Client: My target is the HD domain of the Caenorhabditis elegans deoxynucleoside triphosphate triphosphohydrolase sahd-1: RFVHSLGTFSLAYALVDKLRHSQPSLNITESDLICTSVAALLHDVGHGPFSHLFDGEFAKRNGSRFKHEDMSILIIKKIMNKPEIKSEFACILGETDEEYAKSVTLITELISGKPFDFQDMDGFKDLPADVREETVKNEWAIIGCGPEKSFLFDVVSNSYNGHDVDKMDYL

The starting binder is this nanobody: QVQLVESGGGMVQPGGSLRLSCAASGFTFGYYLMSWVRRAPGKGPEWVSDIFGRSGNTYYADSVKGRFTISRDNAKNTLYLQMNSLKPEDTALYYCVKTDELYDPDSYSWGQGTQVTVSS

In silico complex, binder last:
């Protein structure tokens, strides 16, 4: 589990860094690189037994546990906003609270494995085409990157699935 | 910076309904867990309901489950609470709350509240 998490960080980092150097037109930033790598690392926190470490603190207000996906988001936000963590990442992920919160949001979205699952939005497929387009644009604006960087989601997903890394070459 | 403005409160008879609204600004609404919290006269704050921004999952206090429905419209930056089958014990000042990821109540952003009064 721990060894797997370190491997997924290294794999995500190496892949995005390789893309950054070989395809400058993708405009991959240091923030993109770090957000992707941290998302790969923290995926195990959200899908492993670590969620039980937070059950008492987060469950008190409902008298029951939050769903696993919601617990993962809260755990990740709690980790990234610890003062010692935030001070380490602020120079890359954002010096202002707003910029940093945007980066943390990208991390949580990358862990979810999809840019935004429009299939789960009630009535999305029934919307007029122009409304669908505006909805997609607004959702991307919320996370602070555009659909042209949707490949970052695939990198994170492939990094923790344990698939053949030789076949994840986007170059 | 952060602004939360509640509306929709009023007086209603037992068994009646009200819909509360909360207009949010000054932050990216869809990122955050949003909550309704109420304060009855002479009592401390009581959590009512939560809704997660991205998952849309909802959670309710046992005292309101089945009667209240929390919802949000992320495109309009608006949080809602539909209150049905209202009881006198629901009389309270209802607050819209943006919760911090740390779940420290002192770090939450609170609206001014909207009064709900249930009496015959």
């Amino acid at each position: 589990r721990f060894v797997h998490s370190l491997g997924t960080f290294s794999l995500a980092y190496a892949l995005v860094d390789k893309l950054r150097h070989s395809q400058p037109s993708l405009n991959i930033t240091e923030s993109d690189l770090i957000c992707t790598s941290v998302a790969a690392l923290l995926h195990d926190v959200g899908h492993g037994p670590f969620s039980h470490l937070f059950d008492g603190e987060f469950a008190k207000r409902n008298g029951s546990r939050f769903k696993h996906e919601d617990m993962s988001i809260l755990i990740i936000k709690k980790i990234m906003n610890k003062p010692e963590i935030k001070s380490e990442f602020a120079c890359i992920l954002g010096e202002t609270d707003e910029e940093y919160a945007k980066s943390v949001t990208l991390i949580t979205e990358l862990i979810s494995g999809k840019p935004f699952d429009f299939q789960d939005m009630d009535g999305f497929k029934d919307l007029p085409a122009d409304v669908r387009e505006e909805t997609v644009k607004n959702e991307w604006a919320i996370i602070g990157c555009g659909p042209e960087k949707s490949f970052l989601f695939d990198v994170v997903s492939n990094s923790y699935n344990g698939h053949d890394v030789d076949k994840m070459d986007y170059l | 910076q952060v602004q939360l403005v509640e509306s929709g409160g009023g007086m209603v008879q037992p068994g009646g309904s009200l819909r509360l609204s909360c207009a949010a600004s000054g932050f990216t609404f869809g990122y955050y867990l949003m909550s309704w919290v109420r304060r009855a006269p002479g009592k401390g704050p009581e959590w009512v309901s939560d809704i997660f921004g991205r998952s849309g999952n909802t959670y309710y206090a046992d005292s309101v489950k089945g009667r209240f429905t929390i919802s949000r419209d992320n495109a309009k930056n608006t949080l809602y609470l539909q209150m049905n089958s209202l009881k006198p014990e629901d009389t309270a000042l209802y607050y819209c709350v943006k919760t911090d990821e740390l779940y420290d109540p002192d770090s939450y952003s609170w609206g001014q509240g909207t009064q709900v009064t249930v009496s015959s």

How does it sit?

Consultant: The structures and every effect on binding come from computation, not experiment. Numbering runs sequentially along each chain, without an antibody scheme.

In CDR2, F52 lies against target F66, D70 and L74, while S55, N57 and Y59 hydrogen-bond to that same D70. Binder R54 forms salt bridges with target E109 and E139, and framework D50 with target R61. In CDR1, Y31 rests on target T105 and I142. In CDR3, E101, L102 and Y103 meet the target helix running through L74 and K78.

Client: What does F52→I + E101→D do?

Consultant: This variant ranks about level with the start, which remains the running best. Isoleucine keeps the ring's contacts with target F66, D70 and L74, while D101 leaves target K77 and N81 for a salt bridge with K78. The pose shifts, and binder Y31 loses its packing against target T105 and I142, so gains and losses may cancel.

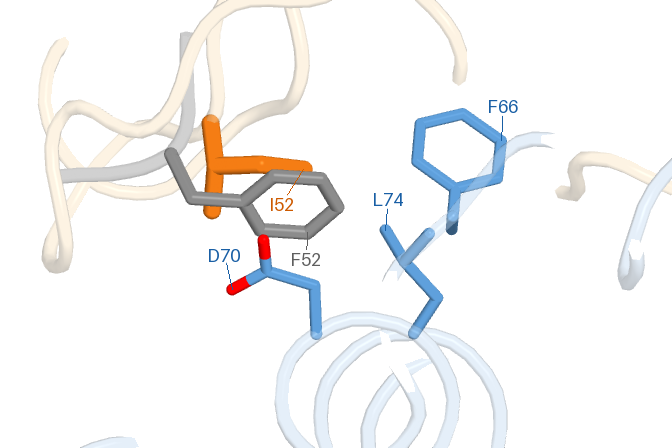
F52→I beside target F66, D70 and L74, with the old side chain gray, the new one orange and target residues blue. Each close-up shows one of several predicted models, with close polar atoms joined by dashes; the text counts only contacts that most of the models share.

Client: And E101→D alone?

Consultant: It slightly outperforms the start in silico and becomes the running best. Glutamate merely rests against target K77 and N81, whereas aspartate, one carbon shorter, pairs its charge with target K78. That pairing may explain the small gain, along with new packing of binder Y31 against target A101 and K102.

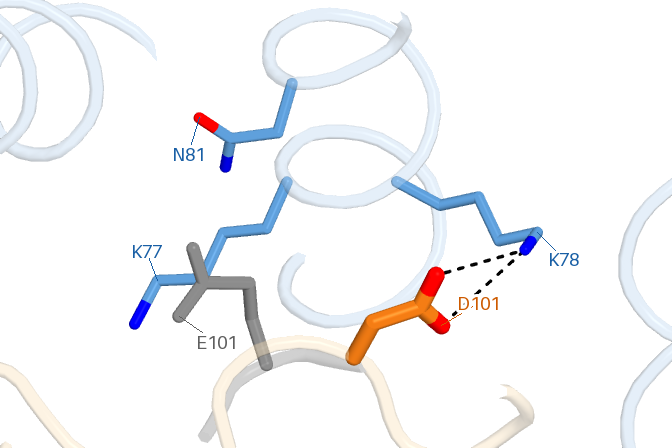
E101→D with target K77, K78 and N81.

Client: What about adding F29→L + Y103→F?

Consultant: That gives a poorer predicted binder, so neither mutation is kept. Position 29 in CDR1 has no lasting target contact either way. Binder residue 103, lying against target E57 in the running best, moves to a largely hydrophobic patch including F58, M71 and I75. That looks suitable, but the pose shifts and binder D50 loses its salt bridge to target R61. This pair alone cannot show which mutation is responsible.

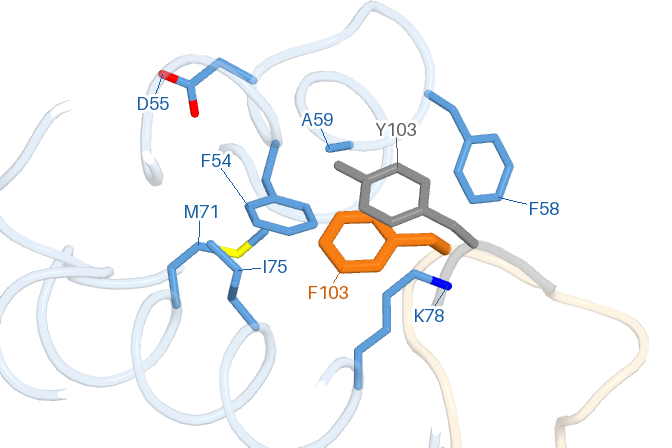
Y103→F among target F58, A59, M71, I75 and K78.

Client: How does S55→Y + Y103→N fare?

Consultant: It ranks lower than the running best and is dropped. The small CDR2 serine hydrogen-bonds to target D70, but tyrosine leans on target F116 instead. N103 trades target E57 for R61 and a hydrogen bond to N62. The nanobody also shifts, taking its Y31 off target K102, T105 and I142. The losses in CDR1 and CDR2 plausibly outweigh the new contacts.

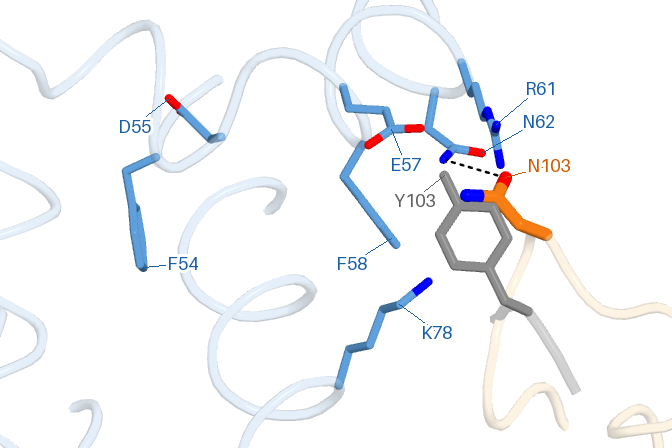
Y103→N with target E57, R61 and N62.

Client: What if Y103→F is the only mutation?

Consultant: Predicted binding is essentially unchanged, and the running best stands. Without its hydroxyl, the ring stays against target E57 and adds F54, while binder L102 loses touch with target R61. The hydroxyl seems dispensable, which suggests that the earlier setback with F29→L involves that mutation, alone or in combination.

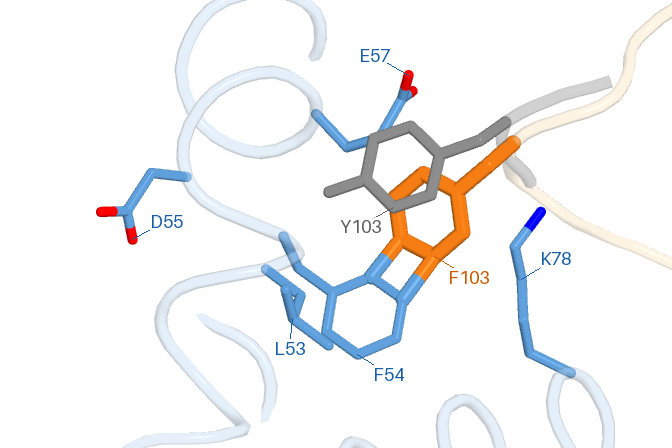
Y103→F near target F54 and E57.

Client: And D101→E + Y108→R?

Consultant: The pair is predicted to weaken binding and is set aside. Glutamate gives up the salt bridge to target K78 and returns to K77 and N81. Further along CDR3, Y108 hydrogen-bonds to target R61, whereas arginine finds no stable partner, perhaps because like charges repel. The pose changes too, with binder D50 switching from target R61 to R65.

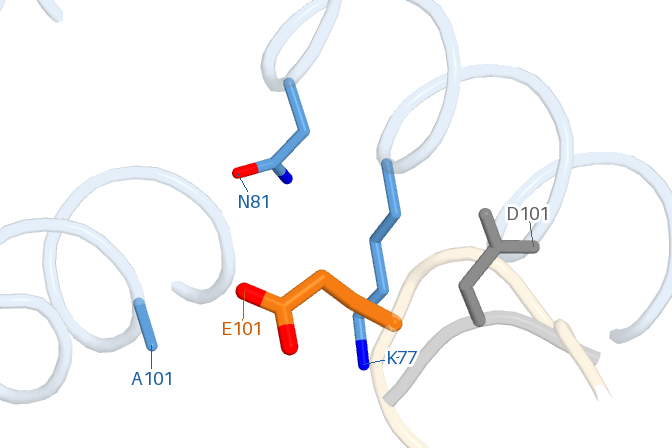
D101→E with target K77 and N81, the old binder laid onto the new pose.

Client: What happens with T28→Q + Y103→F?

Consultant: It roughly ties in silico, so the running best stays. In CDR1, threonine's hydrogen bond to target E98 gives way to glutamine resting on target I142. In a shifted pose, F103 leaves target E57 for L53, F54 and K78, and binder R54 loses its bridge to target E139. It looks like an even exchange.

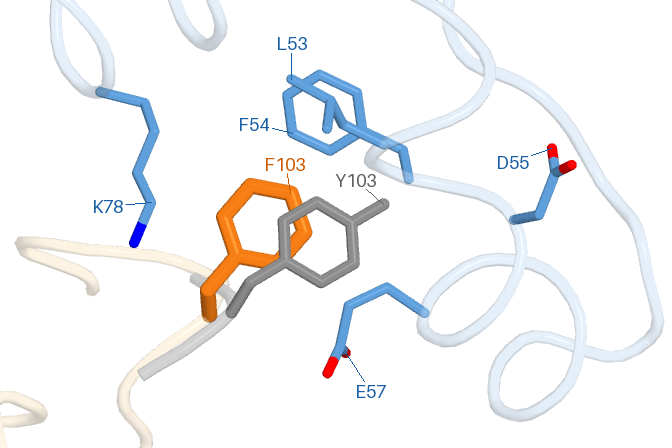
Y103→F with target L53, F54, E57 and K78.

Client: How about Y32→F + D101→E?

Consultant: By the model, it is about as likely to bind as the running best, and it is not adopted. Y32 in CDR1 only grazes target K77, E98 and A101, and phenylalanine holds no consistent contact. The pose moves, and binder E101 meets target N81 instead of K78. Apparently the loss of that salt bridge can be absorbed.

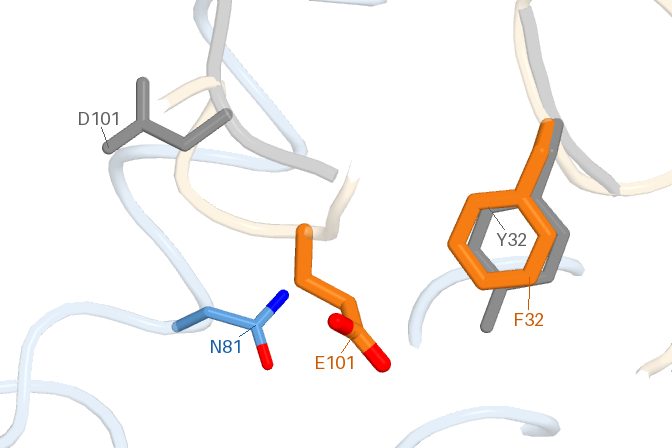
D101→E and Y32→F with target N81, the old binder laid onto the new pose.

Client: What does L102→Y do?

Consultant: Its rank hardly moves, leaving the running best in place. This CDR3 leucine touches target R61 and F66. Tyrosine keeps both, reaches target L74 and hydrogen-bonds to the backbone of R61. Possibly offsetting this, binder Y31 loses target A101 and K102, and binder R54 loses its bridge to target E139.

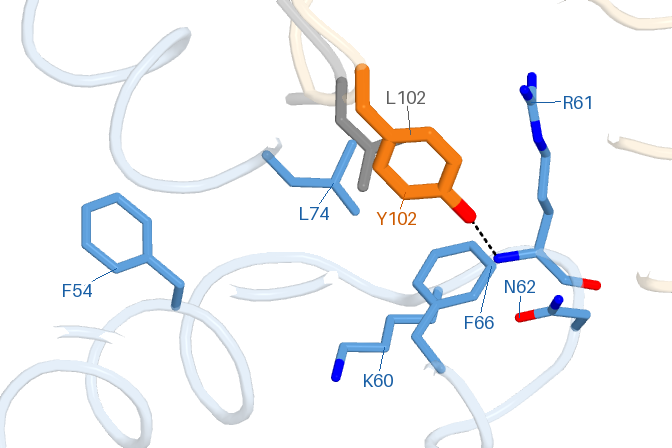
L102→Y beside target R61, F66 and L74.

Client: And L102→Y + Y103→F together?

Consultant: This variant is a better predicted binder and becomes the running best, with D101 retained. Y102 adds target L74 to the leucine's contacts, while F103 leaves target E57 to settle among F54, F58, L74, I75 and K78. Neither mutation helps alone, so the gain belongs to the pair. My inference is that the larger residue at 102 helps seat its neighbor on this hydrophobic surface without disturbing the other loops.

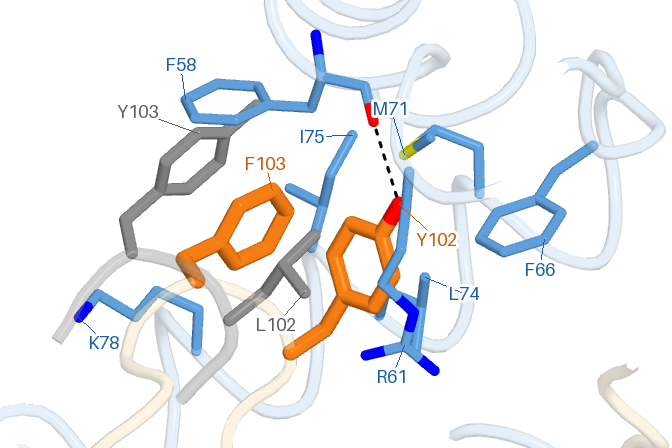
L102→Y and Y103→F with target F58, F66, L74, I75 and K78.

Client: From there, what about G30→V + T99→I?

Consultant: It ranks slightly higher, and both mutations join the running best. Where glycine has no regular partner, valine gives CDR1 a hydrophobic contact with target I142, and binder Y31 gains a hydrogen bond to that residue's backbone. Position 99 in CDR3 makes no persistent target contact before or after. Valine offers the more visible explanation, but isoleucine could act through loop shape.

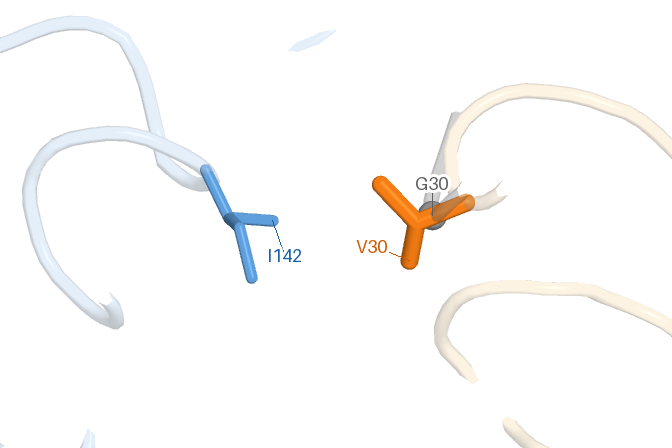
G30→V beside target I142.

Client: How does D101→E + Y102→P compare?

Consultant: It underperforms in silico and is discarded. Glutamate again swaps target K78 for N81. Proline keeps target L74 but loses the tyrosine's contact with F66, and binder F103 slips off target I75. Since glutamate is tolerated in another variant, I suspect proline's smaller surface and constrained backbone, though its effect is not isolated.

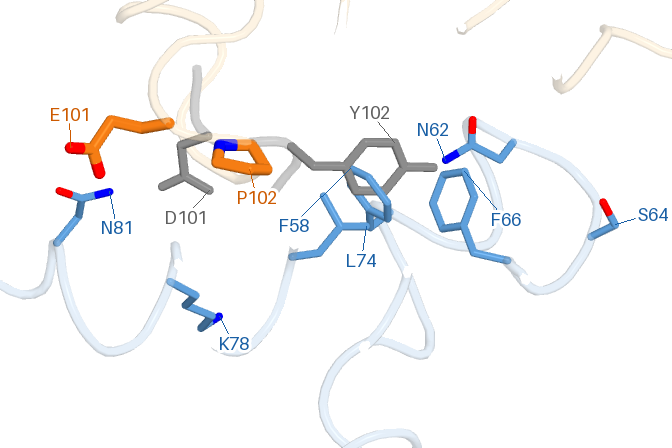
Y102→P and D101→E with target F66, L74, K78 and N81.

Client: What about R54→I + D101→Q?

Consultant: Predicted binding stays about the same, as does the running best. Isoleucine gives up the salt bridges to target E109 and E139 but lies against E109 and I142. Glutamine exchanges the bridge to target K78 for contact with N81. New interactions of binder D50 and Y102 with target R61 may compensate, and salt bridges often yield little when water competes for the charges.

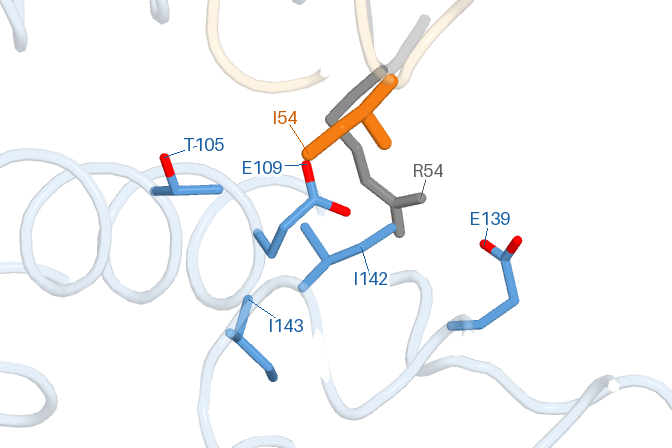
R54→I with target E109, E139 and I142.

Client: And F52→I by itself?

Consultant: It ranks alongside the running best and is not carried forward. Isoleucine keeps target D70 but loses F66 and L74, while binder D50 gains a salt bridge to target R65. The ring seems replaceable here, perhaps because CDR3 also covers those hydrophobic residues.

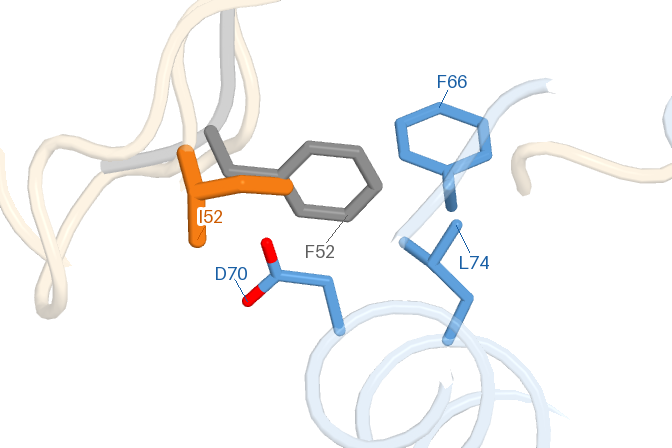
F52→I with target F66, D70 and L74.

Client: What does V30→L + Y59→K give?

Consultant: A far poorer predicted binder, so neither mutation stays. Leucine touches target I142 just as valine does. Lysine keeps target F66 and bonds to the backbone of R65, but loses tyrosine's packing against target D70 and its hydrogen bonds to D70 and the K67 backbone. Binder N57 also loses its bond to target E69. Disruption of this CDR2 network is the likelier cause, although the mutations are not separated.

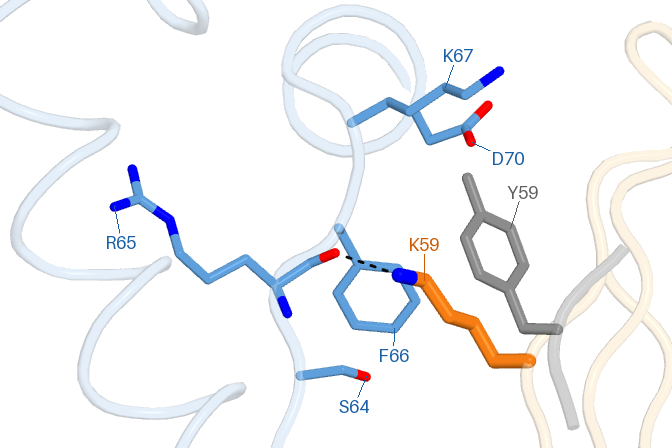
Y59→K with target R65, F66, K67 and D70.

Client: Which design comes out best overall?

Consultant: The one carrying G30→V + T99→I + E101→D + L102→Y + Y103→F. It ranks far higher than the start, with moderate confidence in its predicted interface. Its sequence is: QVQLVESGGGMVQPGGSLRLSCAASGFTFVYYLMSWVRRAPGKGPEWVSDIFGRSGNTYYADSVKGRFTISRDNAKNTLYLQMNSLKPEDTALYYCVKIDDYFDPDSYSWGQGTQVTVSS

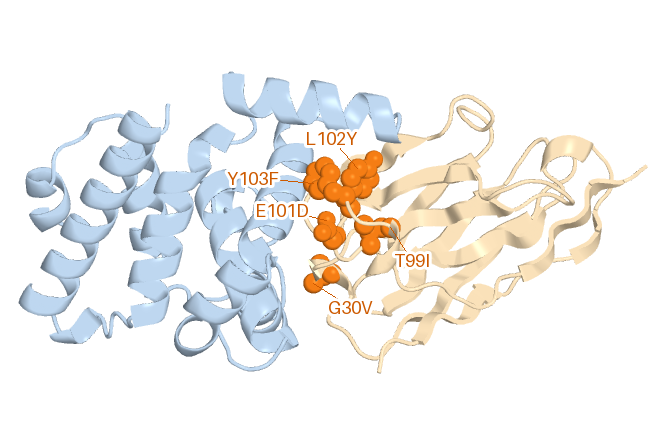
The whole final complex, with the target pale blue, the binder pale orange and side chains that differ from the start as orange spheres.

Client: So what does this target want from a binder?

Consultant: The predictions favor Y102 and F103 together in CDR3, covering the hydrophobic surface of target F58, F66, L74 and I75. In CDR2, they favor keeping the hydrogen-bonding S55, N57 and Y59 around target D70. In CDR1, the preferred design sets Y31 and a small hydrophobic V30 against target I142, though valine's slight gain is shared with I99. Aspartate at binder position 101 offers a modest edge opposite target K78, while binder positions 52 and 54 appear to tolerate isoleucine.

The predictions argue against lysine at binder position 59 and proline at 102, and for caution with L29, Y55, N103 and R108, though each appears only alongside another mutation. Above all, they favor adding hydrophobic contact while leaving the hydrogen bonds around target D70 intact.